The target is an antitoxin subunit of a toxin-antitoxin system from unclassified Ignavibacteria, and the binder is a nanobody of 122 residues. Both chains are numbered sequentially from their first residue as shown.

Target sequence: MSKEIIAEKIDLILESISIIHERMSKINSADQFVSSPFGIMLLDSIVIRLQIIGEQTKGIDKLDKLLLPKFPSVEWNKIMRLRDLISHHYEDIDYEDIDYEIVFQICKNELPRLTNELQKIKLELRDT

Starting nanobody: EVQLQASGGGLVQAGGSLRLSCAASGSVDQLDTIAWYRQSPGKERELVAKSVLGRIRYADSVKGRFTISNDAAKNTVDLQMNSLKPEDTAVYYCNAGYLDYGASGIRLVSVWGQGTQVTVSS

Folding the sequences together gives this model.
Amino acid sequence: MSKEIIAEKIDLILESISIIHERMSKINSADQFVSSPFGIMLLDSIVIRLQIIGEQTKGIDKLDKLLLPKFPSVEWNKIMRLRDLISHHYEDIDYEDIDYEIVFQICKNELPRLTNELQKIKLELRDT
Amino acid sequence: EVQLQASGGGLVQAGGSLRLSCAASGSVDQLDTIAWYRQSPGKERELVAKSVLGRIRYADSVKGRFTISNDAAKNTVDLQMNSLKPEDTAVYYCNAGYLDYGASGIRLVSVWGQGTQVTVSS
Repeated sequence: MSKEIIAEKIDLILESISIIHERMSKINSADQFVSSPFGIMLLDSIVIRLQIIGEQTKGIDKLDKLLLPKFPSVEWNKIMRLRDLISHHYEDIDYEDIDYEIVFQICKNELPRLTNELQKIKLELRDT
Repeated sequence: EVQLQASGGGLVQAGGSLRLSCAASGSVDQLDTIAWYRQSPGKERELVAKSVLGRIRYADSVKGRFTISNDAAKNTVDLQMNSLKPEDTAVYYCNAGYLDYGASGIRLVSVWGQGTQVTVSS
């Protein structure tokens, strides 16, 4: 029961990463996020997918608190806190926009490792 | 709330170094964002360096010369400035943010230290 729900949550995260990858393929630099209305729309779309990733990660951790710590190459708590930071940047009128260069860095440099670790978790869930 | 107290500014010759610090009233390890900004006379405040959950961005004009960090032993937010140039002359401000998880929801708290003058002579 929990393993099946966790696997479904992993699949939602992997889908969101795939969508982010497609969106990222339309630009070459972080500055393109803010240089046009199209870039701003891409940034907003990617940010929503990062929020989904954080939310599903929280859901996995809630169902099995011992699972994610077995895979420490990913900073799972920072992924979950990123979702909260993004959410409050968009809701509070007094805060600056989320740093689009940092969004670009996360998407380019960190999502491949997250993909690899999630695939390892799925294999472990099948074997147990 | 966290409060920040800045220090470490001063007068330095071009090519020299300074380390700016902001003492935090709470643990620096609980800060989700840290940043340094600067403002020269007649100009708008500009970002110098920012860290969001440990992911760091530098302004192009300071890349390779400045380093943002936390010092847990001193409980400070720091900016190490090397190879200083006259154009680095400005008032520098530290900023920090953290998520406050309360009964009525999550709130992002953003706090500023006072400015500290850095003057780089040729």

The starting design sat across two helical stretches of the target, one running from N77 to H89 and the other from E101 to E110, and beside the acidic loop that joins them, E96 to D99. All three of its binding loops took part. In CDR1, binder D32 formed a salt bridge with target R81 and packed against L85. In CDR2, L53 was buried among K78, R81, L82 and L85, while its backbone hydrogen-bonded to K78. V52 rested on I102, the backbone of I56 hydrogen-bonded to Q105, and R55 and R57 paired with the acids E110 and E101. R55 also lay close to K78, which carries the same charge. In CDR3, L99 packed on R81, D84 and L85, Y101 packed on and hydrogen-bonded to D84, I106 touched H88, and L108 lay against H89 and Y95.

The structures, and the verdicts on whether each change raised, lowered or preserved binding, were all computed; none was measured. Each design below altered the incumbent, meaning the best predicted binder up to that point.

## I106V with S110D

Binding of the target by this binder after I106V and S110D was predicted to deteriorate markedly. Both residues belong to CDR3. In the incumbent, I106 packed on target H88, whereas S110 had no lasting contact. With valine and aspartate in place, the modelled complex did not settle into a dependable arrangement, so no new contacts can be read from it. Valine is slightly smaller than isoleucine and aspartate adds a negative charge, but the contacts do not show which change did the harm. The starting design remained the incumbent.

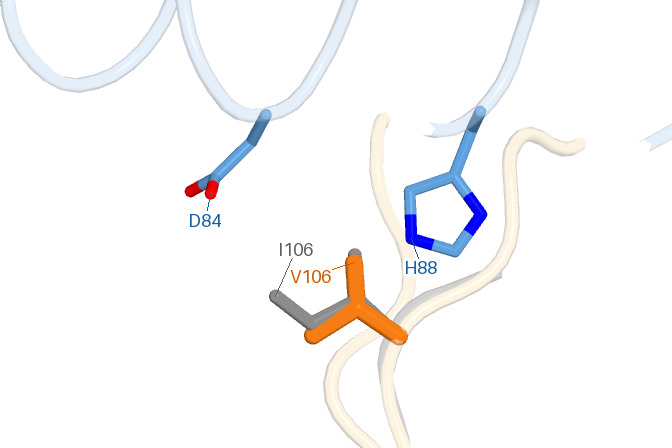
Binder I106V near target D84 and H88, with the old side chain in gray, the new one in orange and the target's residues in blue. Only one of the repeated predictions is pictured each time, with dashes for its possible hydrogen bonds; the text follows the consensus of the predictions, so the two can differ.

## G97K

Introduced into the binder, G97K gave an affinity that was predicted to be severely compromised. G97 lies in CDR3 and made no steady contact with the target. Lysine brought a long, positively charged side chain to a position that had none, yet the computed complex gave no reliable placement for it. A positive charge might seem welcome near so acidic a loop, and the contacts do not explain why it failed to help here. The incumbent was unchanged.

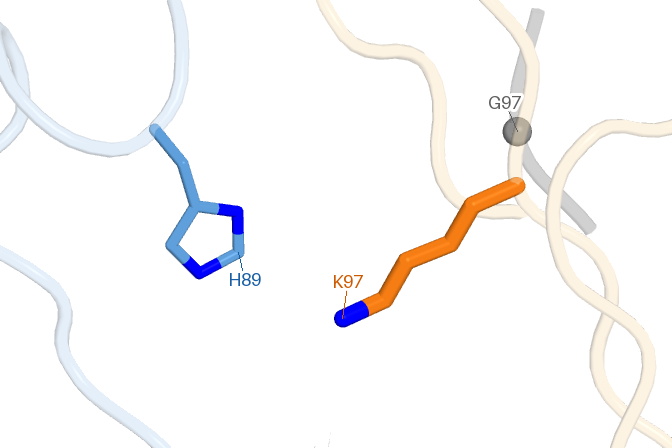
Binder G97K, shown with target H89.

## Y101D with I106L

Mutant Y101D and I106L; the target binding was predicted to diminish sharply. In the incumbent, CDR3 residue Y101 packed on target D84 and hydrogen-bonded to it, while I106 packed on H88. No trustworthy set of contacts emerged for either replacement. A plausible inference is that aspartate at 101 placed a second negative charge near D84 and gave up the aromatic ring. The change at 106 was made at the same time, however, so the loss cannot be assigned to one residue. Neither substitution was carried forward.

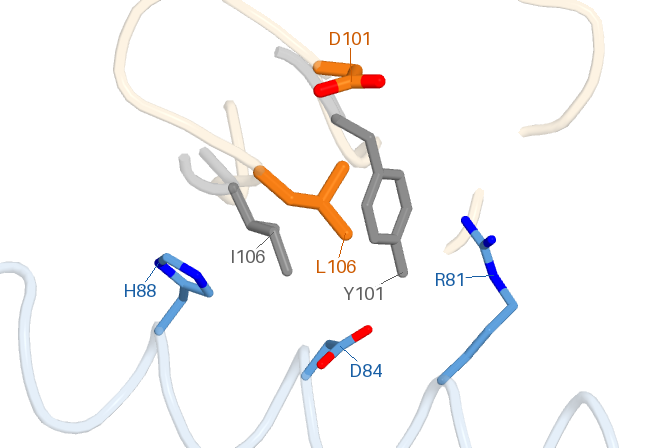
Binder Y101D and I106L around target R81, D84 and H88.

## T33I with I56T

With T33I and I56T, binding was predicted to hold roughly steady versus the incumbent. T33, in CDR1, had made no steady contact; isoleucine there packed on target L85 and Y95. In CDR2, residue 56 kept its hydrogen bond to Q105, as might be expected of a bond made by the backbone rather than the side chain. Binder Q30 gained contact with R81 and R57 with D99, but Y101 no longer packed on D84. The new greasy contact and the lost aromatic one may have offset each other. With no predicted gain, the starting design stayed in place.

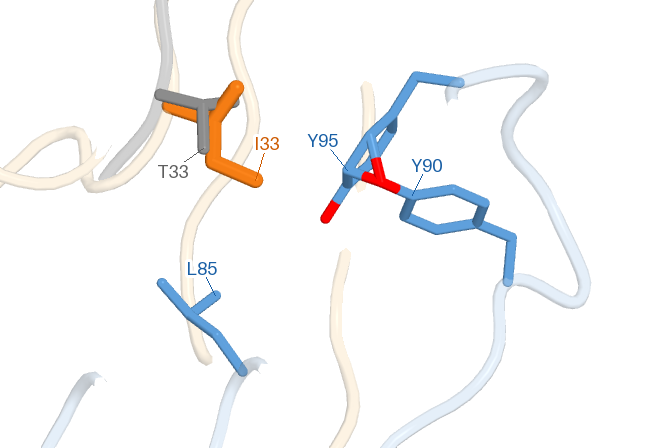
Binder T33I beside target L85, Y90 and Y95.

## D32S

The predicted consequence of D32S was strongly weakened binding. D32, in CDR1, had paired its negative charge with target R81 and packed on L85. Serine is small and polar but uncharged, so it could not replace that salt bridge. This offers a reasonable inference for the loss, although the modelled complex was too uncertain to show what serine did instead. The aspartate was kept.

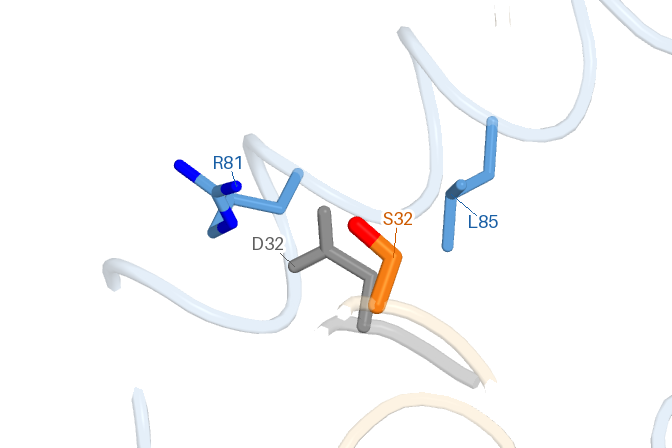
Binder D32S facing target R81 and L85.

## Q30G with V109I

Binding of the target by this binder after Q30G and V109I was predicted to deteriorate markedly. Neither Q30 in CDR1 nor V109 in CDR3 had held a steady contact in the incumbent. Glycine removed a side chain at the first position, and isoleucine slightly enlarged the second. No dependable arrangement of the new complex resulted. With no contacts to compare and two changes made together, the cause remains open. The incumbent still carried the starting sequence.

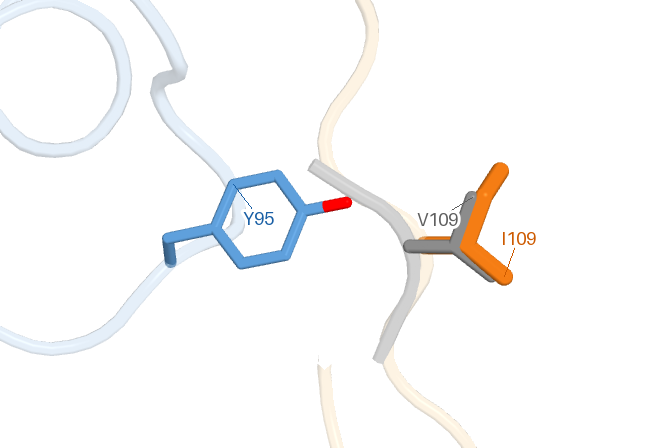
Binder V109I near target Y95.

## T33I with G97K

Introduced into the binder, T33I and G97K gave an affinity that was predicted to be improved. Neither original residue had made a steady contact. Now I33 packed on target L85 and D97, and K97 packed on D97 and formed a salt bridge with it. Elsewhere, the side chain of K50 hydrogen-bonded to the backbone of E96, and R57 reached D99. The likely benefit was a positive charge answering the target's acidic loop, alongside a greasy residue at L85. G97K alone had fared badly, so its effect appears to depend on its surroundings, and the pair must share the credit. Both substitutions were carried forward.

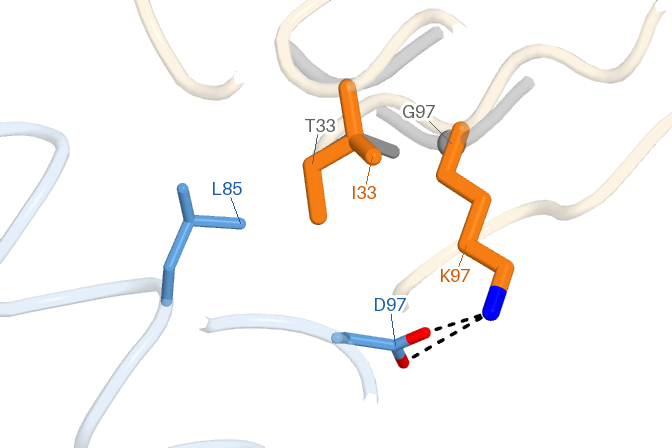
Binder T33I and G97K with target L85 and D97.

## R55L

Mutant R55L; the target binding was predicted to be enhanced. In the new incumbent, CDR2 residue R55 formed salt bridges with target E75 and E110 and packed on I102 and I106, but it also sat near the like-charged K78. Leucine surrendered the salt bridges, kept the packing on I102 and I106, and packed on E110 as well. Q30 now touched R81, and K50 formed a salt bridge with D99. The inference is that an uncharged, greasy side chain suited the two isoleucines better than an arginine with K78 close by. This was a single change, so the predicted gain belongs to it. R55L joined T33I and G97K in the incumbent.

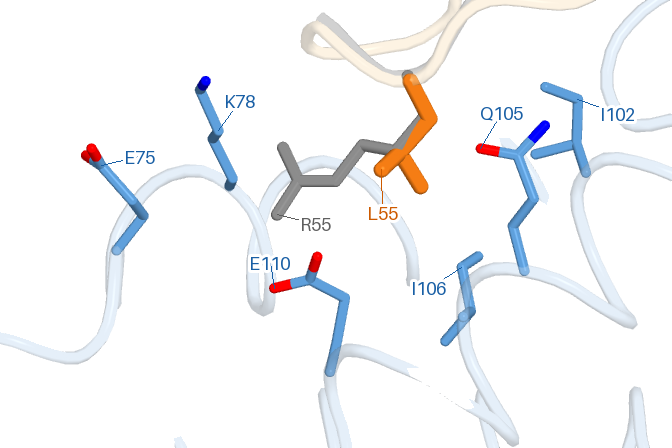
Binder R55L among target E75, K78, I102, Q105, I106 and E110.

## Y101R

With Y101R, binding was predicted to deteriorate versus the incumbent. Y101 had packed on target D84 and hydrogen-bonded to it. Arginine carries the charge opposite to D84, so a salt bridge might have been anticipated, yet R101 held no steady contact at all. L99 gained some packing on H88. The simplest reading is that this new contact did not make up for losing tyrosine's combination of aromatic surface and hydrogen bond. Y101 was retained.

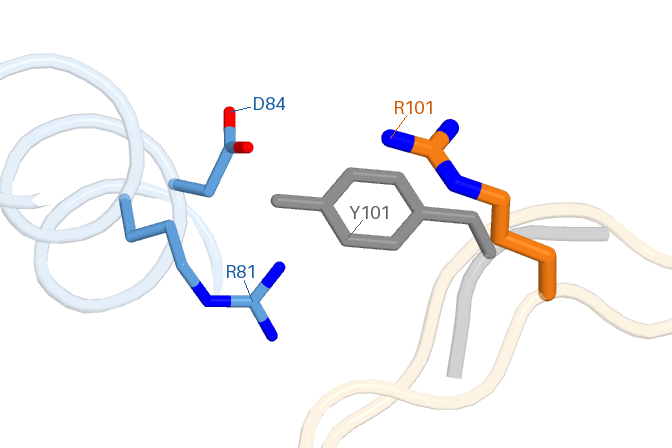
Binder Y101R near target R81 and D84.

## I33F with L55W

The predicted consequence of I33F and L55W was weakened binding. In CDR1, I33 had packed on target L85 and D97; phenylalanine kept only D97. In CDR2, L55 had packed on I102, I106 and E110. Tryptophan spread over K78, L82, Q105, I106 and E110 and hydrogen-bonded to E110, but it lost I102. Q30 also let go of R81, and K50 lost its bond to the backbone of D97. More contacts at position 55 did not mean stronger predicted binding, perhaps because the larger rings fitted the existing greasy contacts less well. The two effects cannot be separated. Isoleucine and leucine stayed.

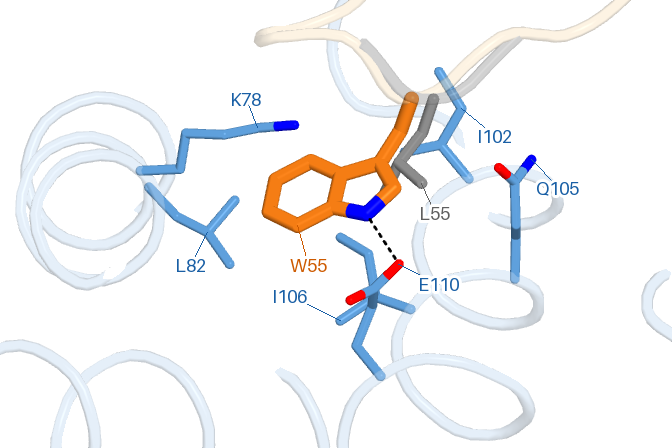
Binder L55W amid target K78, L82, I102, Q105, I106 and E110.

## D32S in the updated background

With T33I, R55L and G97K now present, binding of the target by this binder after D32S was predicted to deteriorate. This time the contacts were visible. Serine kept the packing on target L85 and hydrogen-bonded to R81, but the salt bridge was gone. Q30 and L99 also lost their packing on R81. A hydrogen bond was apparently no full substitute for opposite charges. D32 remained in the incumbent.

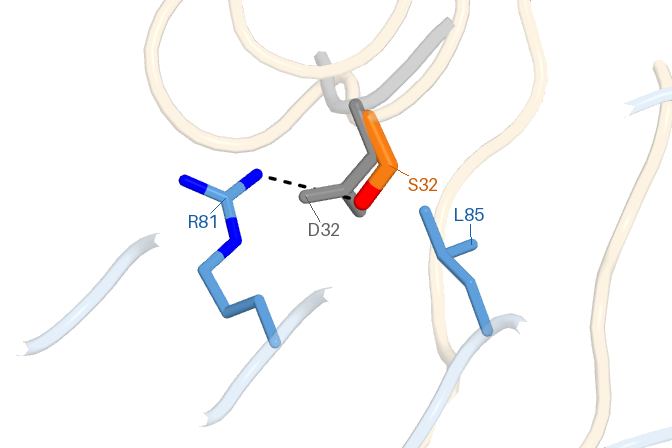
Binder D32S, in the updated background, with target R81 and L85.

## D32G

Introduced into the binder, D32G gave an affinity that was predicted to be severely compromised. Glycine has no side chain to offer, and only a marginal contact with target R81 survived from the former salt bridge and the packing on L85. Q30 and L99 moved off R81, and Y101 no longer packed on D84. The missing charge and bulk plausibly account for the loss. Aspartate was retained.

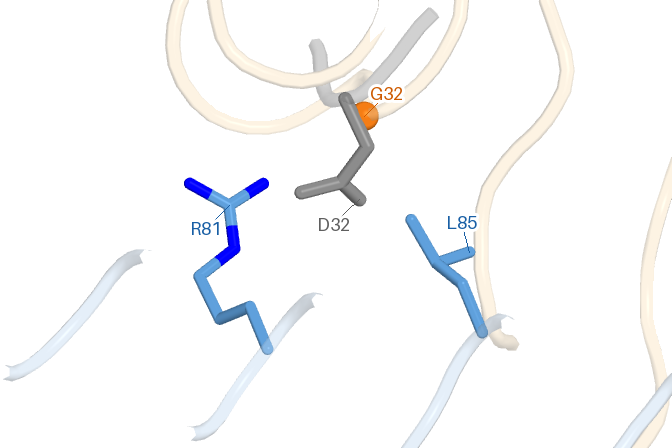
Binder D32G opposite target R81 and L85.

## D32Y

Mutant D32Y; the target binding was predicted to diminish sharply. Tyrosine did touch both of aspartate's former partners, packing on target R81 and L85, and the backbone of D29 gained a hydrogen bond to R81. Against that, Q30 and L99 lost R81, and L53 lost L85. An aromatic ring can lie against an arginine, but it does not bring the full negative charge that aspartate supplied, which is the likeliest shortfall. The incumbent was unaltered.

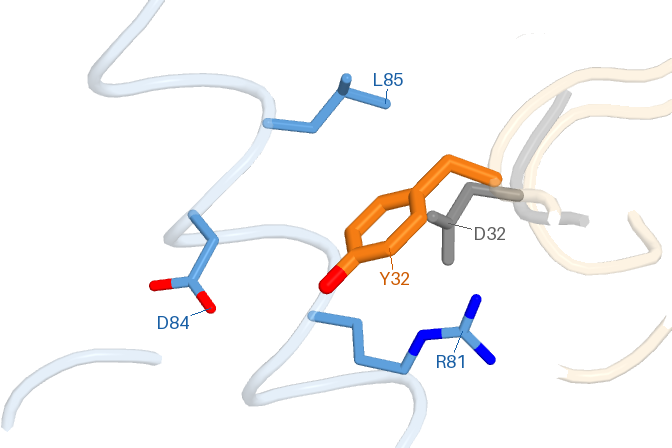
Binder D32Y with target R81, D84 and L85.

## K50S with V52L

With K50S and V52L, binding was predicted to deteriorate versus the incumbent. Both positions are in CDR2. The side chain of K50 had hydrogen-bonded to the backbone of target E96 and D97 and formed a salt bridge with D99; serine kept no steady contact. V52 had packed on I102, whereas leucine packed on I98. I33 also lost L85. Removing a positive charge from beside the acidic loop is a sensible explanation, but the share due to V52L is unknown. Neither change was adopted.

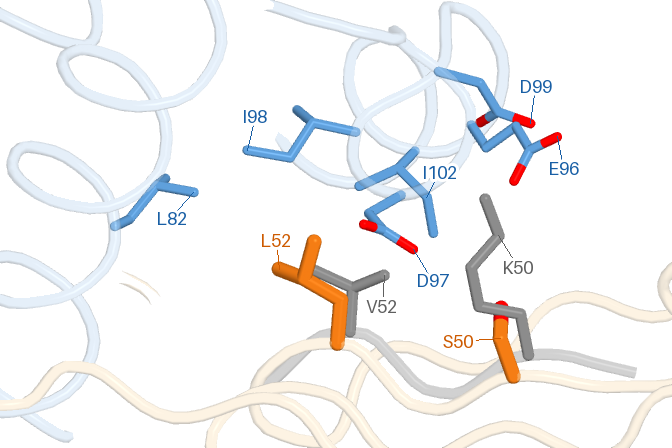
Binder K50S and V52L around target L82, E96, D97, I98, D99 and I102.

## Q30R with K97A

The predicted consequence of Q30R and K97A was weakened binding. In CDR1, Q30 had hydrogen-bonded to target N77 and packed on R81; arginine held neither. In CDR3, K97 had packed on D97 and formed a salt bridge with it, and alanine lost both. I33 also left L85, and K50 lost its salt bridge with D99. The weakened pairing with the acidic loop probably contributed, though the two substitutions were not tested apart. Both original residues stayed.

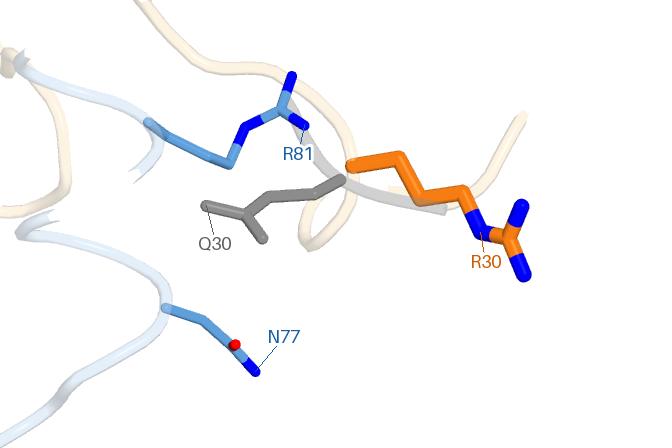
Binder Q30R near target N77 and R81.

## I106Y

Binding of the target by this binder after I106Y was predicted to remain comparable. In the incumbent, CDR3 residue I106 packed on target D84, and tyrosine did the same despite its larger, aromatic side chain. The unchanged contact fits the unchanged prediction. Isoleucine was kept.

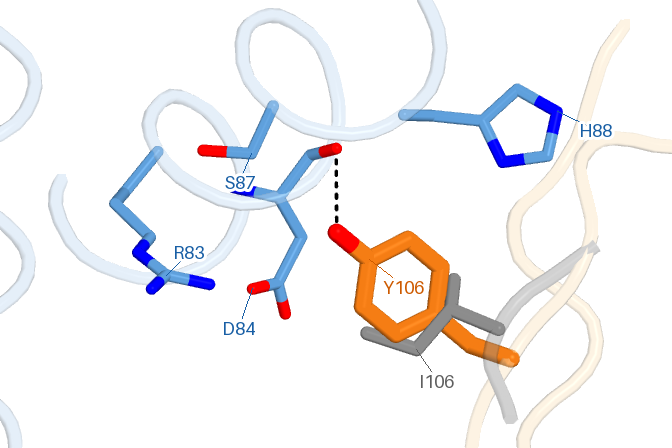
Binder I106Y with target R83, D84, S87 and H88.

## The final design

The best predicted binder carried three substitutions relative to the start: T33I, R55L and G97K. It was predicted to bind far better than the starting design, with moderate confidence in the modelled interface.

Final nanobody: EVQLQASGGGLVQAGGSLRLSCAASGSVDQLDIIAWYRQSPGKERELVAKSVLGLIRYADSVKGRFTISNDAAKNTVDLQMNSLKPEDTAVYYCNAKYLDYGASGIRLVSVWGQGTQVTVSS

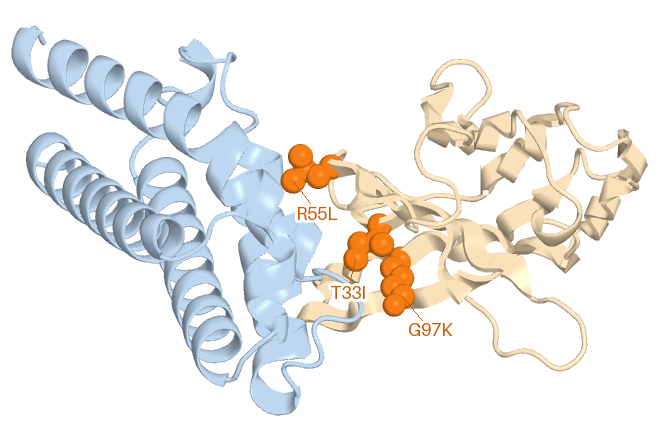
The whole final complex, with the target in pale blue, the binder in pale orange, and the side chains at 33, 55 and 97 that differ from the start as orange spheres.

## What this target wants from a binder

The predictions favor a binder that matches the target's charges at the edges and offers compact, greasy side chains between them. The clearest requirement is a negative charge at binder position 32, facing target R81. Serine, glycine and tyrosine were all predicted to be worse there, even when some contact with R81 survived.

The target's acidic loop favors positive charge. Lysines at 50 and 97 met E96, D97 and D99, and designs that lost either one were predicted to weaken, although another change came along each time. Lysine at 97 is no universal remedy: alone in the starting design it was predicted to be harmful, and it was part of a predicted gain only together with isoleucine at 33.

Position 55 favors leucine against I102 and I106. Arginine was predicted to be weaker there, and tryptophan was predicted to be worse in a design that also carried I33F. Isoleucine at 33 seems suited to L85, but it was never tested alone.

At 101, tyrosine's packing and hydrogen bond to D84 are worth keeping. Arginine was predicted to be worse, as was aspartate in a paired design. Position 106 appears more forgiving, since tyrosine matched isoleucine in the predictions; the poor designs with valine or leucine there also carried other changes.

What to avoid, then, is giving up the charge at 32, stripping lysines from the acidic loop, or assuming that a larger side chain or a longer list of contacts will bring a stronger predicted affinity.